# A minibinder for a Chryseobacterium 2'-5' RNA ligase

The surface this binder covers is made of short strands, their adjoining loops and part of a helix. It belongs to a 2'-5' RNA ligase from an unclassified Chryseobacterium, and the sequence used may be only one domain of the protein. All structures and binding outcomes here come from computation, and none has been measured.

Target sequence: MREFTEKDLYELAEKIEEFKAKNSQAIKQPHITIGYQGDIESTNYANQIANRLTESGNNIESIILFSSGNAEDHYSISSAPDNSILVEIFSEK

Starting binder, 66 residues: SNDPEAAIERARAAGLKALAIPIDSDDLDLYRRLKARYAGDANVEVHLIESFAGRKWVVVPLRNLN

Folding the sequences together gives this model.
Amino acid sequence: MREFTEKDLYELAEKIEEFKAKNSQAIKQPHITIGYQGDIESTNYANQIANRLTESGNNIESIILFSSGNAEDHYSISSAPDNSILVEIFSEK
Amino acid sequence: SNDPEAAIERARAAGLKALAIPIDSDDLDLYRRLKARYAGDANVEVHLIESFAGRKWVVVPLRNLN
Repeated sequence: MREFTEKDLYELAEKIEEFKAKNSQAIKQPHITIGYQGDIESTNYANQIANRLTESGNNIESIILFSSGNAEDHYSISSAPDNSILVEIFSEK
Repeated sequence: SNDPEAAIERARAAGLKALAIPIDSDDLDLYRRLKARYAGDANVEVHLIESFAGRKWVVVPLRNLN
């Protein structure tokens, strides 16, 4: 199972801030959405990320994503259906 | 790579707020199939949604209604 490390948290926080700066007018929700495929491993990884982001003062919403099969990156940042920031978690290969 | 109906049932059992399925802009067949499949279930809504940066989604809100 993947571990979400302190280094990973620092990098994710920086990416989120960069995304906010780039998309400030398009983002319509104050929360961050975490999306994952719902298997045991990806749920565990998503929970780690959600816990760390909550500790940092963020409100977290979760959704299940279907058919997200990329294996190179652990996550990406994009838009969610409610126009919140989406942290999209890819399943392990 | 999973059946979207099975994914809906997993997400409902987990108490999650929604399932989201990213789609290509021209791919309405999934939306139509899921809309028809759940037409008789008052607890399952199927929506076609666009979000910023050009993303399209089929979204199934998952409310735990009795």

In the starting model, the binder's first strand forms backbone hydrogen bonds with target Ile64 and Phe66, and its helix lies against Phe66. Its second and third strands cover the target's Ser78 to Pro81 stretch, with binder Phe52 reaching toward target Phe19 and Ile27. Each step mutates the working design, the best so far, and is compared with it.

## The binder's first strand and its flanks

Step 1 is A18Q, in the first strand, and it is predicted to benefit binding. Binder Ala18 only grazes target Ile63 and Ile64, whereas Gln18 rests against Ile63. Glutamine's methylene groups can cover a hydrophobic neighbor while its amide stays in water, which may explain the gain. The mutation is carried forward.

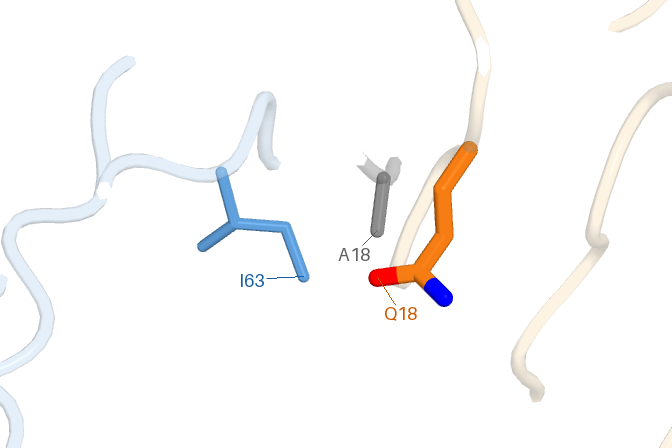
A18Q beside target Ile63, with the old side chain in gray, the new one in orange and target residues in blue. In every panel, a dashed line is a polar contact in that particular model; the description keeps to bonds found in a majority of the models.

Step 2 combines N2D, L19I and L62F, and the complex shows improved predicted binding. Binder position 2 skims target Phe66 both before and after. Binder Leu19 contacts target Ile64 and Phe66, while Ile19 keeps only Ile64, and binder position 62 has no lasting contact in either form. These contacts do not explain the gain, and no single mutation can take the credit. All three join the working design.

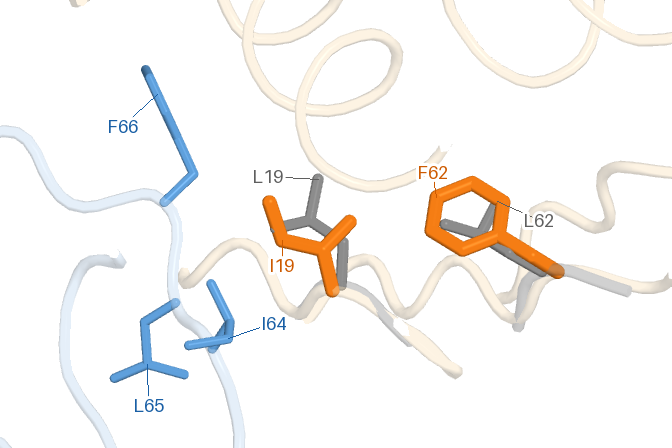
L19I and L62F, with target Ile64, Leu65 and Phe66.

In step 3, the L16H variant is modelled as a better binder than the working design. This loop residue lies against target Ile64 as either leucine or histidine. A more polar ring might suit a partly exposed position, but the contacts give no clear reason. His16 is kept.

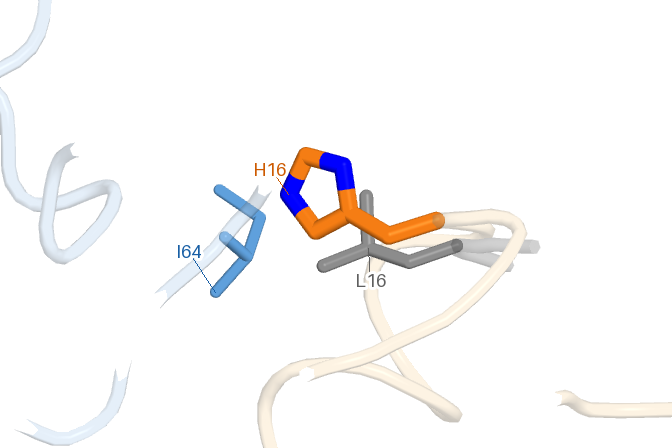
L16H next to target Ile64.

## Around target Ser79 and Leu65

Step 4 brings I49L, F52L and R55M, and the mutant looks like a large setback in the prediction. Binder Phe52, in the second strand, contacts target Phe19, Asn23, Ala26, Ile27, Ser79 and Asn83. Leu52 keeps Ala26 and Asn83 and adds Lys28, but loses the rest, including the backbone hydrogen bond to Ser79. Uncharged Met55 cannot reproduce binder Arg55's salt bridge with target Glu88 and also loses its hydrogen bond to Ser78, while Leu49 loosens the contact with target Pro81. Any of these losses could contribute, and the set is dropped.

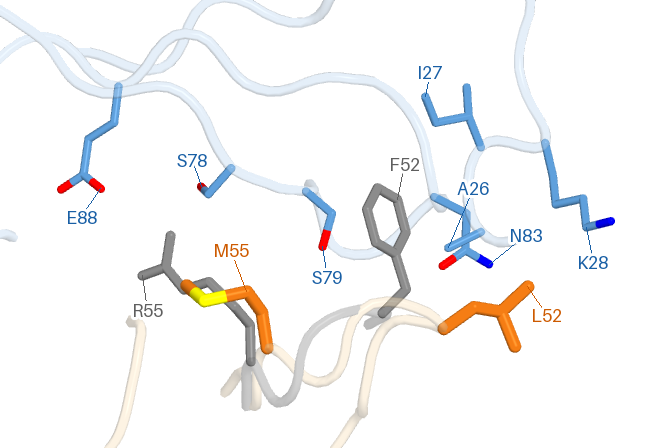
F52L and R55M, with target Ala26, Ile27, Lys28, Ser78, Ser79, Asn83 and Glu88.

Step 5, the reversion I19L, is predicted to be of little consequence for binding. Binder Ile19 now contacts target Ile64 and Leu65, and leucine keeps both while adding Phe66. Either hydrophobic isomer seems to serve, which suggests that the gain in step 2 owes little to this position. Ile19 stays.

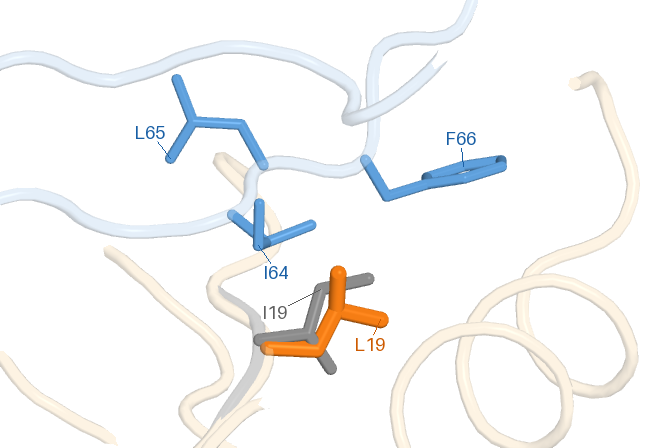
I19L against target Ile64, Leu65 and Phe66.

After step 6, which makes D24E, F52G and A53D, computed binding is essentially unchanged. Binder position 24 stays away from the target. Gly52 gives up all of the ring's contacts and retains only a backbone hydrogen bond to target Asn83. Unlike the alanine it replaces, binder Asp53 touches and hydrogen bonds to target Ser79. Binder Ser51 shifts its bond from that serine's side chain to its backbone, and binder Trp57 loses target Ala80. The new polar contacts may offset the missing ring, so Phe52 appears replaceable in this setting. The working design stands.

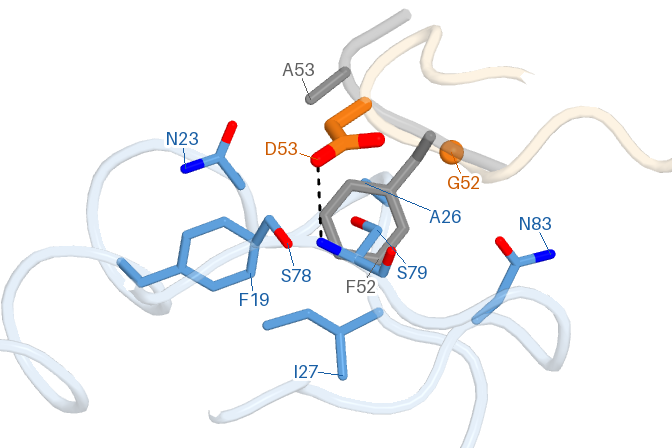
F52G and A53D, with target Phe19, Asn23, Ala26, Ile27, Ser79 and Asn83.

## The binder's helix and the turn facing target Ser79

In step 7, the A11F variant is predicted to bind worse than the working design. Ala11, in the binder's helix, just brushes target Ile64. Phe11 presses against it and reaches target Gly38, while binder Ile19 trades target Leu65 for Phe66. The ring may disturb how the helix and strand sit together, at a cost that outweighs the added contact. It is not adopted.

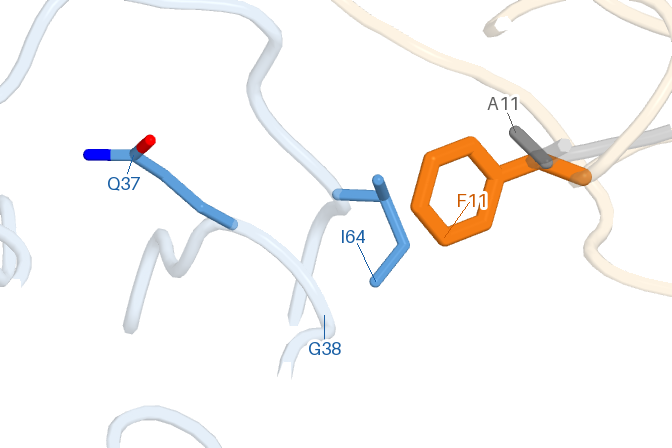
A11F near target Gln37, Gly38 and Ile64.

Step 8 makes A53D alone, and in the model it looks like a wash. The binder's new aspartate again hydrogen bonds to target Ser79, and binder Ser51 gains contact there too. However, binder Ile19 loses target Leu65 and binder Trp57 loses target Ala80. With Phe52 still present, the extra bonds bring no net gain, perhaps because a carboxylate must shed water to form them. Ala53 remains.

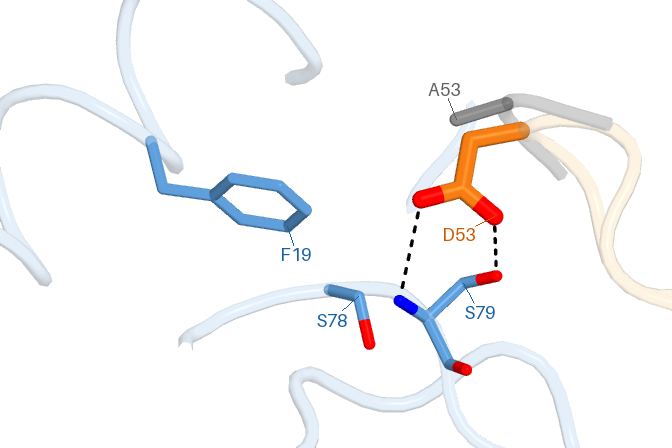
A53D with target Phe19, Ser78 and Ser79.

Step 9 introduces D2E, F52Y and R55A, a combination predicted to harm binding. Binder Glu2 contacts target Phe66, as Asp2 now does. Tyr52 lies against target Ala26, Lys28 and Asn83, having left Phe19, Asn23, Ile27 and Ser79. Ala55 is too short and nonpolar to engage target Ser78 or Glu88. As in step 4, positions 52 and 55 lose contacts together, so their shares cannot be separated. None of the mutations is kept.

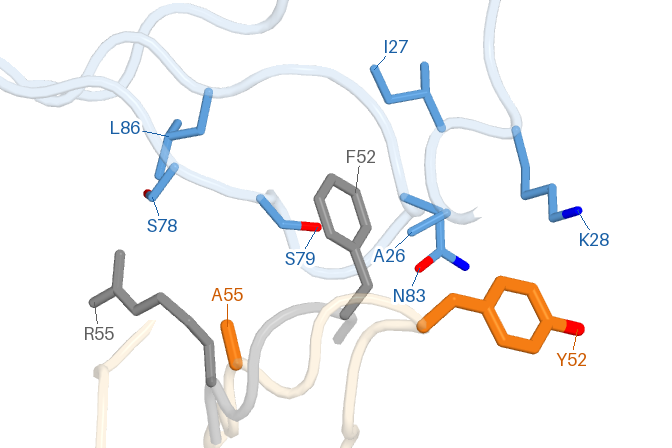
F52Y and R55A, with target Ala26, Ile27, Lys28, Ser78, Ser79, Asn83 and Leu86.

## The strand pairing and the side chains around it

Following step 10, with A20G, P22V and F52Y, the complex shows severely impaired predicted binding. In the working design, binder Ala20 pairs with the backbone of target Ile64 and Phe66, Pro22 lightly meets target Phe66 and Glu88, and Phe52 spans its usual patch. The variant cannot be placed reliably on the target, so its contacts are unknown. Adding glycine and removing proline could loosen the first strand, but that is conjecture. The variant is set aside.

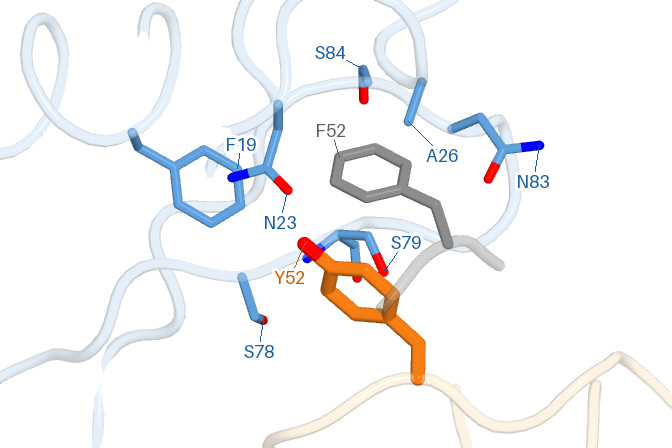
F52Y in the variant laid onto the earlier design's pose, with target Phe19, Asn23, Ala26, Ser79 and Asn83.

In step 11, the I21V variant is expected to bind neither better nor worse than the working design. Both side chains at this first-strand position rest on target Phe66. Valine is a carbon shorter but likewise branched and hydrophobic, which seems sufficient. Ile21 is retained.

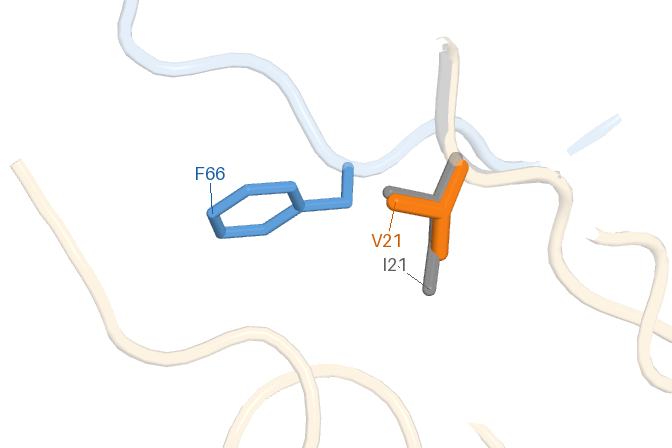
I21V against target Phe66.

Step 12 combines D3L, A11G and F52D, and the mutant looks like a major decline in predicted binding. Binder position 3 only skims target Phe66 either way, and Gly11 loses alanine's light touch on target Ile64. Asp52 keeps target Ala26 and Asn83 and adds a hydrogen bond to the latter, but loses Phe19, Asn23, Ile27 and Ser79. A charge near hydrophobic residues and a helix-weakening glycine are both plausible costs. The set is discarded.

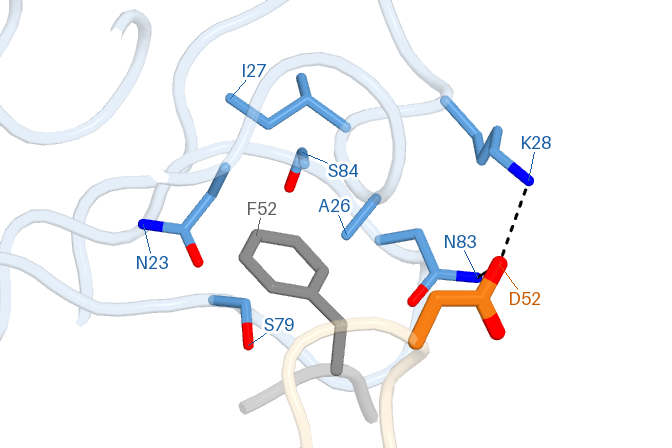
F52D with target Asn23, Ala26, Ile27, Lys28, Ser79 and Asn83.

Step 13, A11S, is predicted to be detrimental to binding. Binder Ser11 grazes target Ile64 just as alanine does, so the contacts offer no explanation. Taken with the phenylalanine and glycine variants, it suggests that this position prefers a small, nonpolar, helix-forming residue. Ala11 stays.

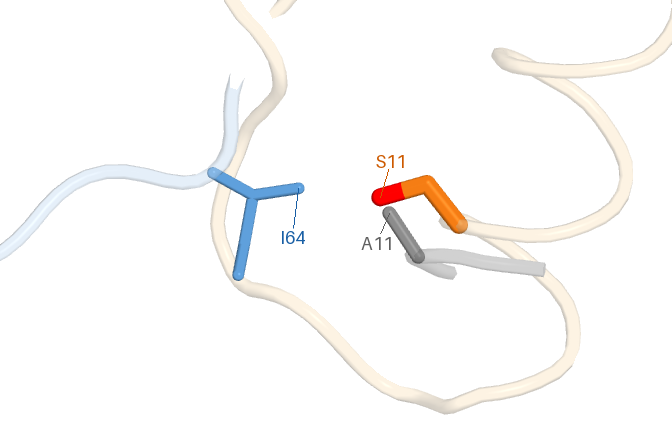
A11S beside target Ile64.

After I19M, I21K and V59T in step 14, modelled binding is much weaker. The replaced binder residues are all hydrophobic contacts: Ile19 with target Ile64 and Leu65, Ile21 with Phe66, and Val59 with Pro81. No dependable arrangement emerges for the variant. Bringing a charge and a hydroxyl to these nonpolar surfaces may be responsible, though no mutation is isolated. All three are left behind.

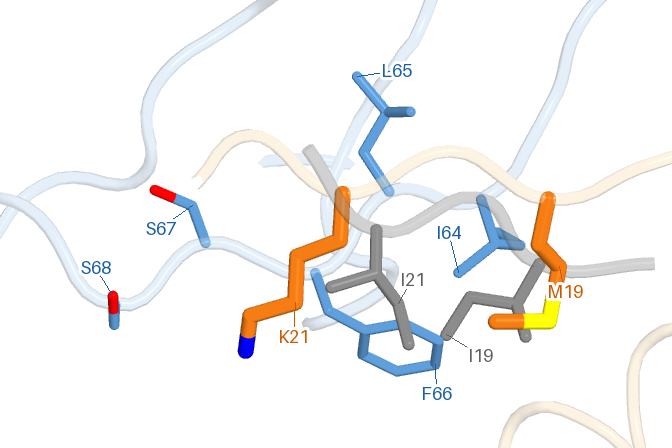
I19M and I21K, with target Ile64, Leu65, Phe66, Ser67 and Ser68.

In step 15, the F52I variant is computed to be a poorer binder than the working design. Binder Ile52 preserves the backbone hydrogen bonds to target Ser79 and Asn83 and still contacts Ala26 and Ile27, but it falls short of Phe19 and Asn23. The ring's reach therefore seems to matter when, unlike in step 6, no new contact makes up for it. Phe52 is kept.

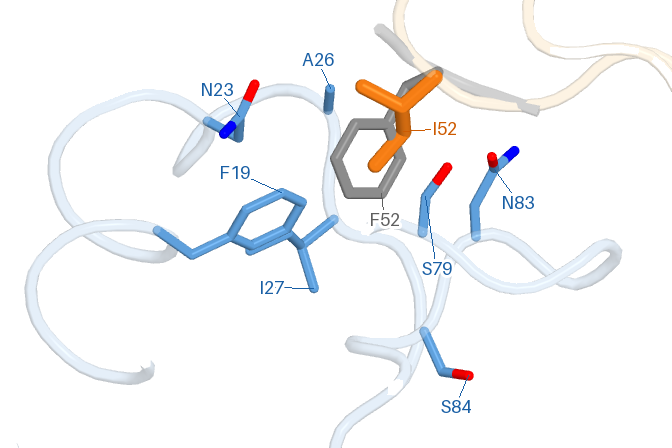
F52I with target Phe19, Asn23, Ala26, Ile27, Ser79 and Asn83.

Step 16 makes A20G alone, and the prediction is about even. Binder Gly20 loses the methyl contact with target Ile63 but keeps the backbone bonds to Ile64 and Phe66. The pairing appears to matter more than the side chain, and this mutation by itself does not account for step 10. Ala20 remains.

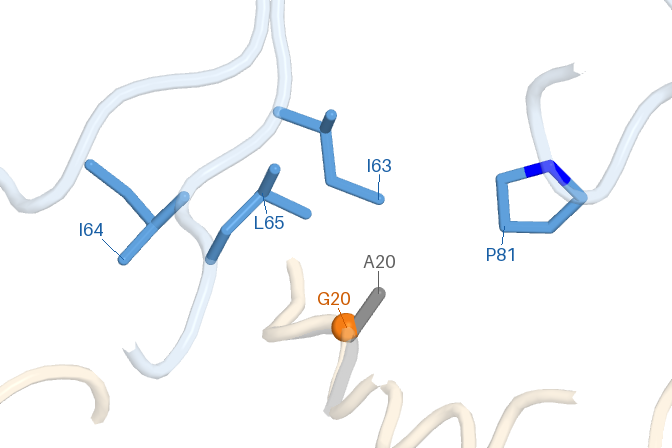
A20G with target Ile63, Ile64, Leu65 and Pro81.

## The assembled interface

The best design is the one reached in step 3, carrying N2D, L16H, A18Q, L19I and L62F. It is predicted to bind far better than the starting design, and its interface is modelled with confidence.

Final binder: SDDPEAAIERARAAGHKQIAIPIDSDDLDLYRRLKARYAGDANVEVHLIESFAGRKWVVVPFRNLN

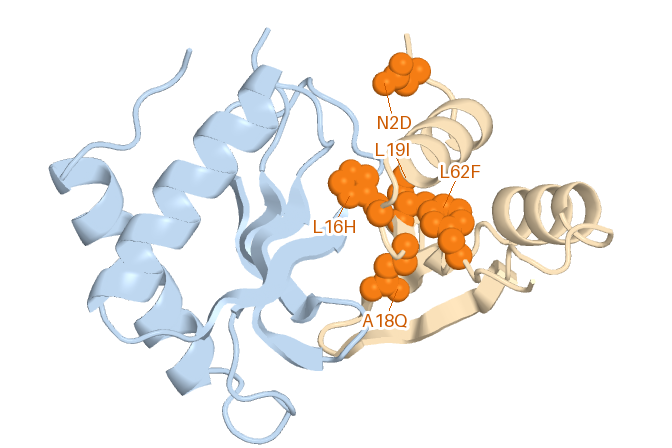
The whole final complex, with the target in pale blue, the binder in pale orange and the side chains that differ from the start as orange spheres.

## What this target wants

Along target Ile63 to Phe66, the predictions favor a binder strand paired through the backbone of position 20, with hydrophobic side chains on either side: isoleucine or leucine at 19, and isoleucine or valine at 21. They also favor binder Gln18 over target Ile63, His16 beside Ile64, and alanine at helix position 11, where both phenylalanine and serine fare worse.

Across the rest of the site, they favor binder Phe52 reaching target Phe19 and Asn23, although glycine is tolerated alongside Asp53 and Glu24. In the best model, binder Ile49, Trp57 and Val59 give target Pro81 a hydrophobic cover, Ser51 hydrogen bonds to target Ser79 and Ala80, and Arg55 engages target Ser78 and Glu88. These positions are never varied alone, so their individual worth is uncertain.

The predictions argue against shrinking position 52 without compensation and, on evidence from combined mutations only, against removing Arg55 or making the hydrophobic strand contacts polar. Added contacts alone do not assure better predicted binding, as binder Phe11 and Asp53 show.